# An antibody Fv against a glycogen debranching N-terminal domain

The target was a protein from Hyphomicrobiales, annotated as containing a glycogen debranching N-terminal domain; the sequence used may be just one domain of it. The site was made mostly of loops, with a little strand alongside, and the binder was an antibody Fv. Every structure here was predicted, and every verdict on binding was computed from those models rather than measured.

Target sequence: MSFKVPVGPAQIVIHGGQTILMSKLTGQIDYPSDKGLYFRDTRLLSAWAVYANGEPWDLLNGGAVSYDVARIFLINRAFATEDGAVPAQTLGLVLGRVIDGGMHEDLDITNYGLKPVRFNLEIALRCDFADIFEVEADHIVRRGHIGAR

Starting Fv: VH: DVQLQESGPSLVKPSQTLSLTCSVTGDSVSRYLWSWIRKFPGNRLEYMGFVSSSGKIYYNPSLKSRISITRDTSKNQYYLDLNSVTTEDTATYYCANYNFQYWGQGTLVTVSA VL: DIVLTQSPATLSVTPGNSVSLSCRASQSIYDALHWYQQKSHESPRLLIKYASERLSGIPSRFSGSGSGTDFTLSINSVETEDFGMYFCQQLLQNPFTFGGGTKLEIK

Predicted complex (target, then binder):
């Protein structure tokens, strides 16, 4: 005998006070959806996505560390740069999210490769009453790695 | 949706400068990098060079002394100048975006007297 | 420059049959290889990026495999609209060179 158990969409939920953040396991917030950053009953952030020179990141692991803290570990897909392509699985990106009077997010990049890498870390976001903005960061990193899974 | 379109003369005399324009819609030429490629008779493709968001310019060494690639962000265009052309520069010229997903339709430039 | 050698130069196939096209790099390019289709009087159409990632809108009969120096484009059950030229391109380092192409033609 077999049966199917209904399973809801996997997501990460963290909160503090009147602020709630709901995202996919990748830390992304796709528009349209019921995910976002909410204050009271109002959604302030309805889309959030991170890219490396236009390419998305892949999930290694992630989730809520506590009710108000999440950590998401991502790895790059291959992407183009002016110095040639960066192969897949060369860079790690850790999203550290904290709800404390608002949402705070740290982005920590590790270069597991042998060569310096120059690229744009891009964040596309949508507020329900504001246009989407992209934030460009040009970052070259050569150092140790984060070994969390 | 990104679109690229080449424009310029279809006939250029030897020793003159070949000048082409790539007009871009749906994205900004100030972002990432923008390439020129040409296809010779006989189906040989040659990567010519790019201009990038950082202001870096790359020219294929085979063309280094003759090629210039520039951009105008206010018009959302970028340009190819190829100096001192010969009949061996007869080719279809393409512009393409940073990941080569979008190409212009191509423009045939014939170099003859 | 990194040289890409495509083989065969010409491949004749009856529609419905499956084929594989080869691209070999003169040195390791990891996964930094694109595959294109180009029909007469058209621009190159990107089919597969970074060796194996099929672009949205490309039929599932196209697939790419390989890494390092040896790469393959496979077309399962070739259709009449698939005939034309196929090129590979390396993206590891400048200049981003192309292979010589494989012509896929009706048998």
């Amino acid at each position: 005998m077999s049966f199917k158990v209904p399973v809801g969409p996997a997501q990460i939920v963290i909160h503090g006070g009147q602020t709630i953040l709901m995202s996919k396991l990748t830390g992304q917030i796709d528009y349209p959806s019921d995910k976002g950053l909410y204050f009271r009953d109002t959604r302030l952030l309805s889309a959030w996505a991170v890219y490396a020179n236009g390419e998305p990141w892949d999930l290694l692991n992630g989730g809520a560390v506590s009710y108000d803290v999440a950590r998401i570990f991502l790895i790059n897909r291959a992407f183009a740069t002016e110095d040639g392509a960066v192969p897949a699985q060369t860079l790690g990106l850790v999203l550290g999210r904290v709800i404390d009077g608002g949402m705070h997010e740290d982005l920590d990049i590790t270069n597991y490769g042998l060569k310096p890498v120059r690229f744009n870390l891009e964040i596309a976001l949508r507020c329900d009453f504001a246009d989407i903005f992209e934030v460009e960061a040009d970052h070259i990193v050569r150092r140790g790695h984060i070994g969390a899974r | 949706d990104v679109q690229l379109q080449e424009s310029g003369p279809s006939l250029v005399k030897p020793s003159q400068t070949l000048s082409l324009t790539c007009s871009v819609t749906g994205d900004s030429v100030s972002r990432y990098l923008w390439s020129w490629i040409r296809k010779f008779p006989g189906n040989r493709l040659e990567y010519m060079g790019f201009v990038s968001s950082s202001g870096k310019i790359y020219y294929n060494p085979s063309l280094k002394s003759r090629i210039s690639i520039t951009r105008d962000t206010s018009k959302n265009q970028y340009y190819l100048d190829l100096n001192s052309v010969t009949t061996e520069d007869t080719a279809t010229y393409y512009c393409a975006n940073y990941n080569f997903q979008y190409w212009g339709q191509g423009t045939l430039v014939t170099v003859s007297a | 420059d990194i040289v890409l050698t495509q083989s065969p130069a010409t491949l004749s196939v009856t529609p419905g049959n499956s084929v594989s096209l080869s691209c070999r790099a003169s040195q390791s390019i990891y996964d930094a290889l694109h595959w294109y289709q180009q029909k007469s009087h058209e621009s190159p159409r990107l089919l597969i990026k970074y060796a194996s990632e099929r672009l949205s809108g490309i039929p599932s009969r196209f697939s790419g495999s390989g890494s390092g120096t040896d790469f393959t484009l496979s077309i399962n059950s070739v259709e009449t609209e698939d005939f034309g030229m196929y090129f590979c391109q390396q993206l590891l380092q400048n200049p981003f060179t192309f292979g010589g192409g494989t012509k896929l033609e009706i048998k």

Numbering runs sequentially along each chain, without an antibody scheme. Binder residues carry the prefix VH or VL, and unprefixed residues belong to the target. The site comprised the loop segments N53 to E55 and A78 to A88, with R118, N120 and the strand residue E122 nearby. Each candidate was made from the baseline, the best design up to that point, and compared with it.

## The two sides of the target's A78 to A88 loop

With VH F50->I, in CDR-H2, the modelled interface deteriorated sharply. The phenylalanine had lain against the target's E82, whereas the isoleucine candidate could not be placed on the target with confidence. Glutamate has a short hydrocarbon stem beneath its charge, and a broad ring probably supported it better than a smaller, branched side chain could. The starting design remained the baseline.

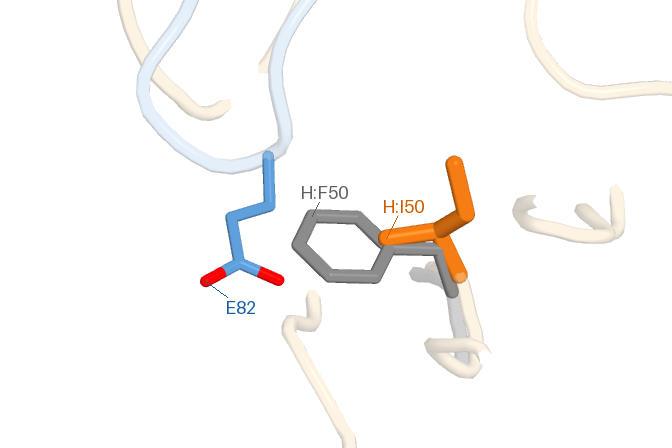
VH F50->I is overlaid on the earlier pose beside target E82, with the old side chain gray, the new one orange and the target's residues blue. In every panel, a dashed line is a polar contact in that particular model; some don't hold up in repeat predictions, and the text doesn't count them.

VL D31->N, in CDR-L1, was predicted to weaken binding greatly and was not kept. The aspartate had rested on the target's P87 and hydrogen-bonded to the backbone of A88. With asparagine, no reliable arrangement of the complex emerged. The two side chains are nearly the same size, so the loss suggested a need for the carboxylate, a stronger hydrogen-bond acceptor than an amide.

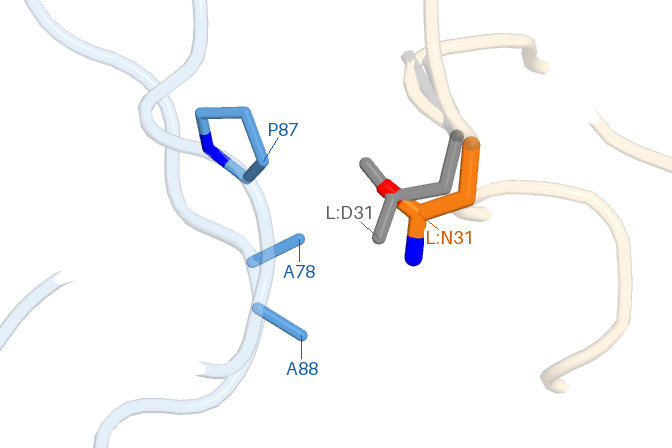
VL D31->N is shown with target A78, P87 and A88.

The CDR-L2 candidate VL Y50->K came out far behind in the prediction. Tyrosine had covered the target's A78 and F79 while forming a hydrogen bond to the backbone of A80. The lysine model was too uncertain to assign contacts, but a flexible, charged chain was plausibly a poor substitute for a flat ring on this nonpolar patch.

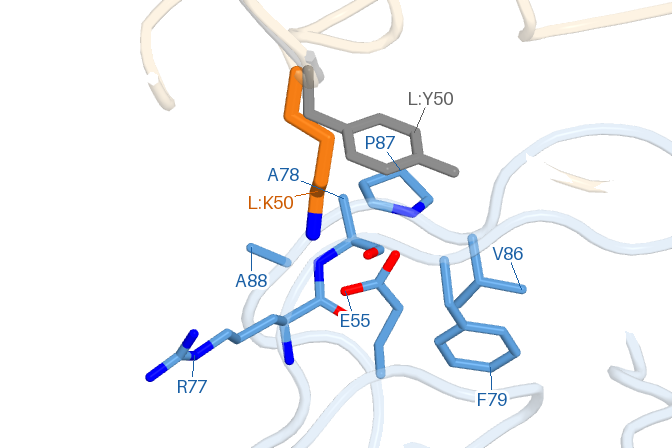
VL Y50->K is overlaid on the earlier pose among target E55, R77, A78, F79, V86, P87 and A88.

Predicted affinity fell steeply with VL Y50->V, which also left the binding mode unresolved. Valine is nonpolar, but it is short and has no hydroxyl to offer the target's A80. Taken with the lysine result, this implied that neither length nor hydrophobicity alone could replace tyrosine, which stayed in the baseline.

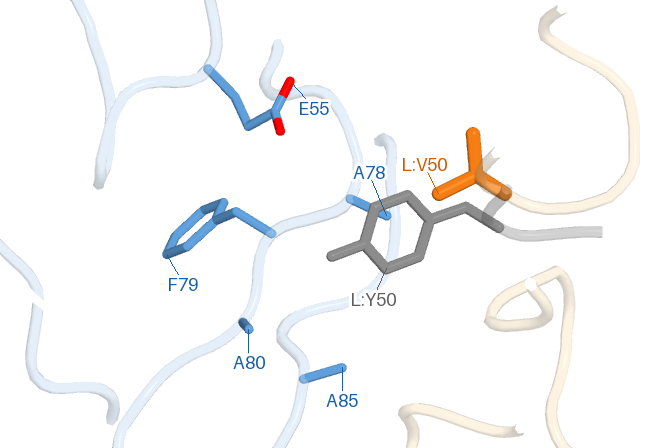
VL Y50->V is shown with target E55, A78, F79, A80 and A85.

VL D31->M was predicted to impair binding severely, and the Fv found no dependable position on the target. Methionine might in principle pack against a proline such as the target's P87, but it is a poor partner for the backbone of A88. Both replacements at this position removed the carboxylate, which supported the inference that a short, charged acceptor mattered here.

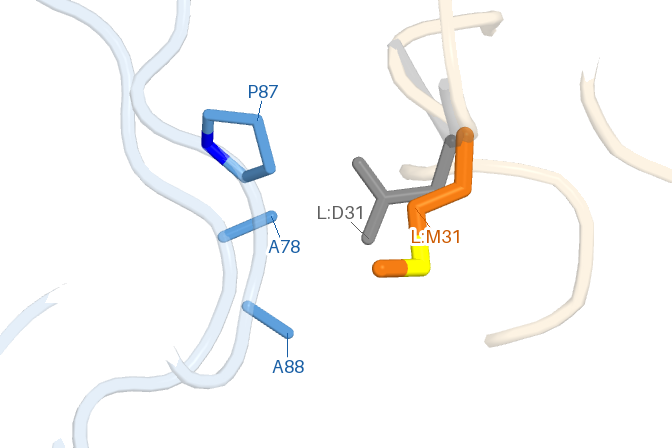
VL D31->M is overlaid on the earlier pose near target A78, P87 and A88.

## The heavy chain at target E82 and E122

Under VH S52->V, in CDR-H2, predicted affinity dropped a long way. The serine had both touched and hydrogen-bonded to the target's E82, which also received a hydrogen bond from VH S54. The valine candidate yielded no trustworthy complex and was set aside. Replacing a hydroxyl with a branched hydrocarbon probably deprived the carboxylate of a partner and may also have crowded it.

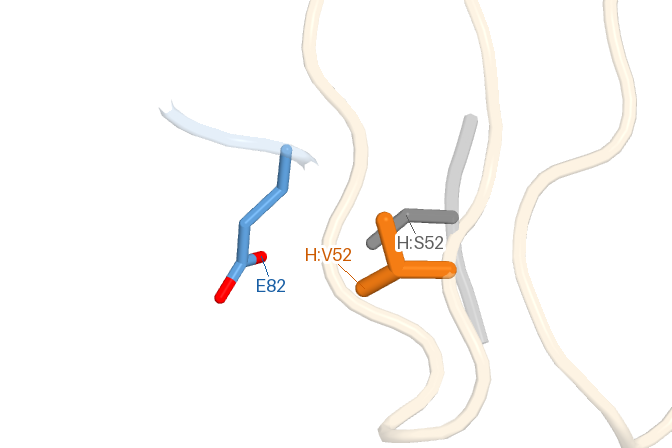
VH S52->V is shown beside target E82.

VH Y32->D, in CDR-H1, fell far behind the baseline in the prediction. Tyrosine had packed against the target's N53 and E122, with hydrogen bonds to E122 and the backbone of G54. The aspartate candidate's placement was uncertain. The edit removed the ring and introduced a negative charge near a glutamate, and either change could have contributed. The baseline was still the starting design.

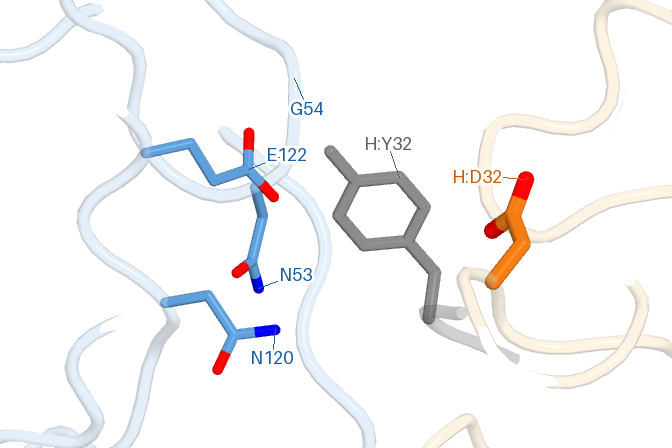
VH Y32->D is overlaid on the earlier pose with target N53, G54, N120 and E122.

## The light chain beside target A85

With VL L92->H, in CDR-L3, the modelled interface improved. Histidine, like the leucine before it, only grazed the target's D83, G84 and A85. Elsewhere, VL Y50 gained packing against A85, while a salt bridge between VH R31 and the target's E134 disappeared. A more polar residue may have suited this edge of the interface, though its own contacts did not explain the gain. This candidate became the baseline.

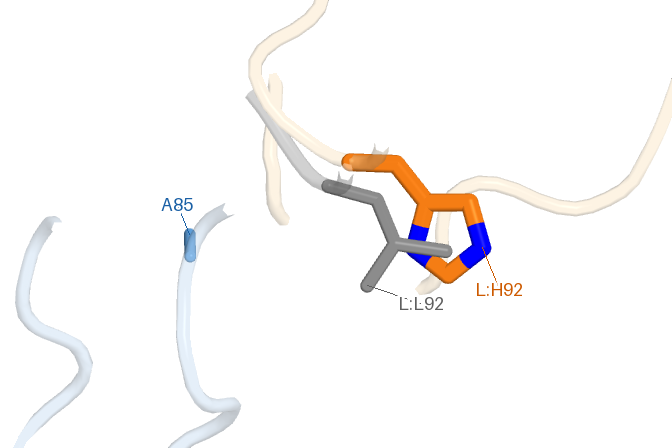
VL L92->H is shown beside target A85.

VL A32->G, in CDR-L1, was predicted to strengthen binding and was carried forward alongside the histidine. The alanine had only brushed the target's A85, and glycine made no consistent contact with the target. Removing a methyl group may have given the loop room or let the binder's backbone adjust, but no new contact accounted for the improvement.

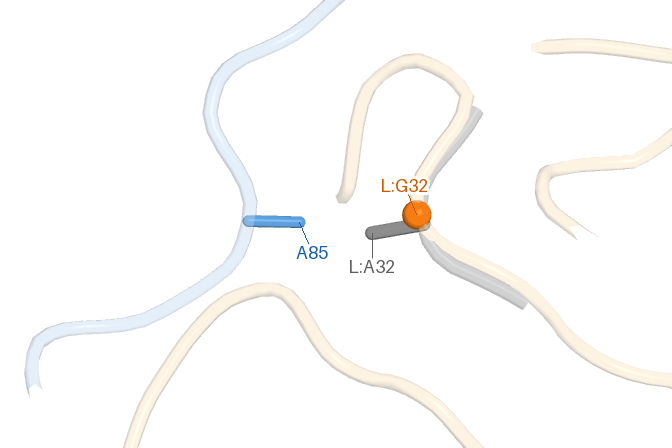
VL A32->G is shown beside target A85.

Predicted affinity fell with VL H92->Y. Both side chains made only glancing contact with the target's D83, G84, A85 and K115. VH S52 gained packing on E82 and VH Y98 on N53, whereas VL Y50 lost its packing on A85. These mixed shifts gave no clear explanation, although the larger ring evidently added no substantial contact of its own. The baseline kept histidine.

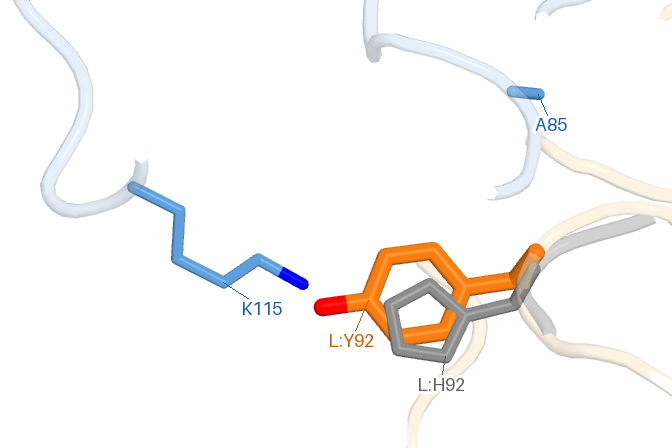
VL H92->Y is shown with target A85 and K115.

## Around target E82 and the N53 loop

The CDR-H1 candidate VH L33->F came out ahead in the prediction. In the baseline, leucine had made only light contact with the target's T81 and E82; phenylalanine packed against both and reached A80 as well. VH Y98 also gained packing on A80, although VL Y50 lost its packing on A85. The broader side chain appeared to fill space along the loop that leucine had left open. The edit joined the two light-chain edits in the baseline.

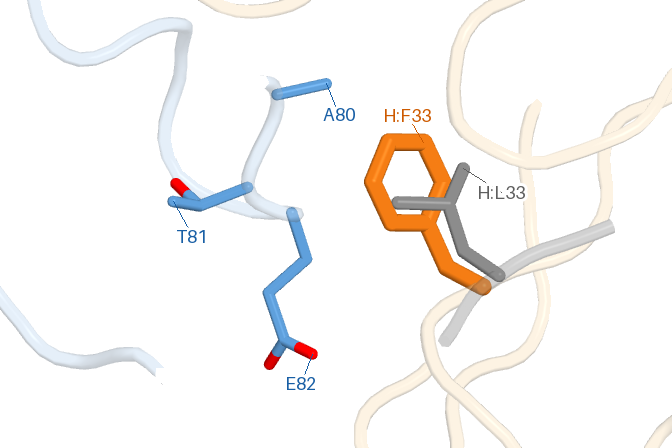
VH L33->F is shown with target A80, T81 and E82.

VH F50->I, now made on this baseline, was predicted to weaken binding markedly. This time the model showed the contacts: isoleucine still packed against the target's E82, and VH Y58 began to do so. However, VH S52 and VH S54 both lost their hydrogen bonds to E82, and VH K56 no longer packed against it. The ring therefore seemed to hold the glutamate where its polar partners could reach it, which would also fit the earlier result. Phenylalanine was retained.

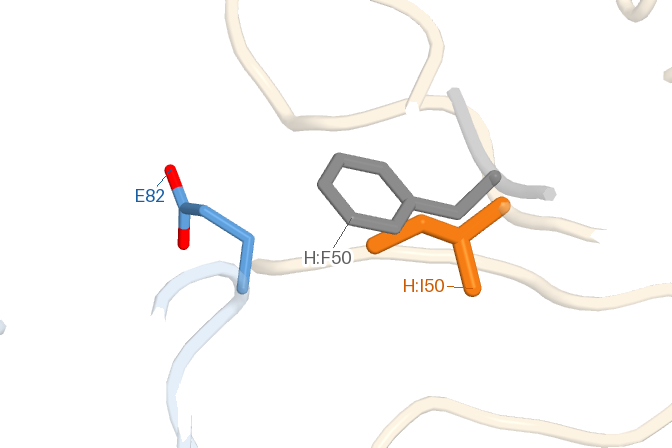
VH F50->I is shown beside target E82.

VH Y32->F left predicted affinity essentially unchanged, so the baseline kept tyrosine. Phenylalanine gave up the hydrogen bonds to the target's G54 and E122, but still packed on N53 and E122 and also met N120. Set beside the aspartate result, this suggested that the ring mattered more than the hydroxyl. Hydrogen bonds can contribute little overall when they merely replace bonds to water.

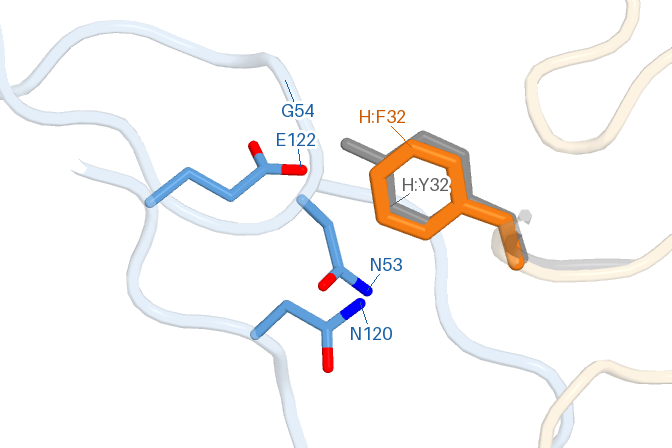
VH Y32->F is shown with target N53, G54, N120 and E122.

The modelled interface deteriorated badly with VL N94->D, in CDR-L3, and the edit was dropped. Asparagine had hydrogen-bonded to the backbone of the target's E82, while the aspartate candidate gave no credible binding mode. Aspartate lacks the amide's ability to donate a hydrogen bond, and its charge was probably unwelcome beside the acidic pair E82 and D83.

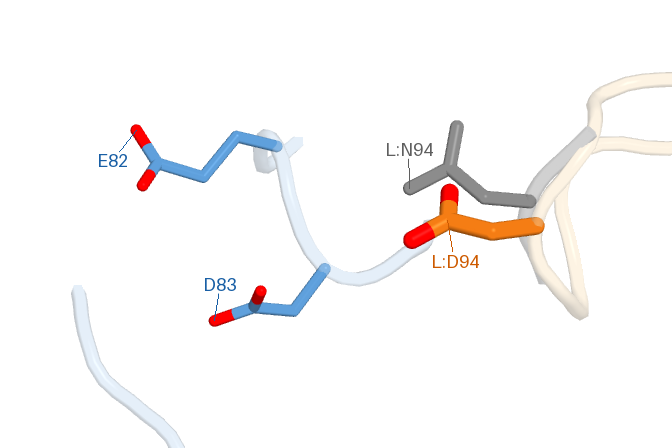
VL N94->D is overlaid on the earlier pose near target E82 and D83.

## The interface as a whole

The best design carried VH L33->F, VL A32->G and VL L92->H. It came out far ahead of the starting design in the prediction, and its interface was modelled with confidence.

Final Fv: VH: DVQLQESGPSLVKPSQTLSLTCSVTGDSVSRYFWSWIRKFPGNRLEYMGFVSSSGKIYYNPSLKSRISITRDTSKNQYYLDLNSVTTEDTATYYCANYNFQYWGQGTLVTVSA VL: DIVLTQSPATLSVTPGNSVSLSCRASQSIYDGLHWYQQKSHESPRLLIKYASERLSGIPSRFSGSGSGTDFTLSINSVETEDFGMYFCQQLHQNPFTFGGGTKLEIK

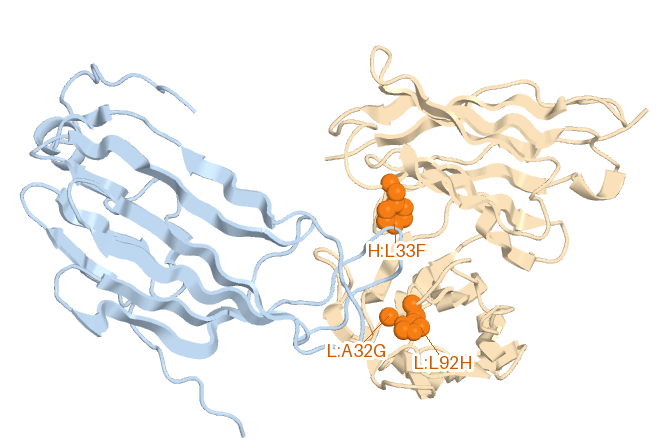
The whole final complex is shown with the target pale blue, the binder pale orange and the side chains that differ from the start as orange spheres.

The predictions favored a binder that enclosed the target's E82 with both rings and hydrogen-bond donors: phenylalanines at VH 33 and VH 50, a small hydroxyl at VH 52, and a neutral amide at VL 94. Along the same loop, they favored tyrosine at VL 50 against A78 to A80, and aspartate at VL 31 by P87 and A88. Near A85, glycine was preferred to alanine at VL 32, and histidine to leucine or tyrosine at VL 92, for reasons that remained unclear. The patch formed by N53 and E122 called for an aromatic ring at VH 32, with the hydroxyl optional.

The final model also contained salt bridges from VH K56 to D83 and from VL K49 to E55, along with contacts from VH S54, VH Y98, VL Y30, VL L91 and VL F96, though no edit tested these positions. The changes to avoid, according to the predictions, were replacing the contacting rings with nonaromatic side chains, removing the hydrogen-bond partners at VH 52 and VL 31, and placing negative charge beside the target's E82, D83 or E122.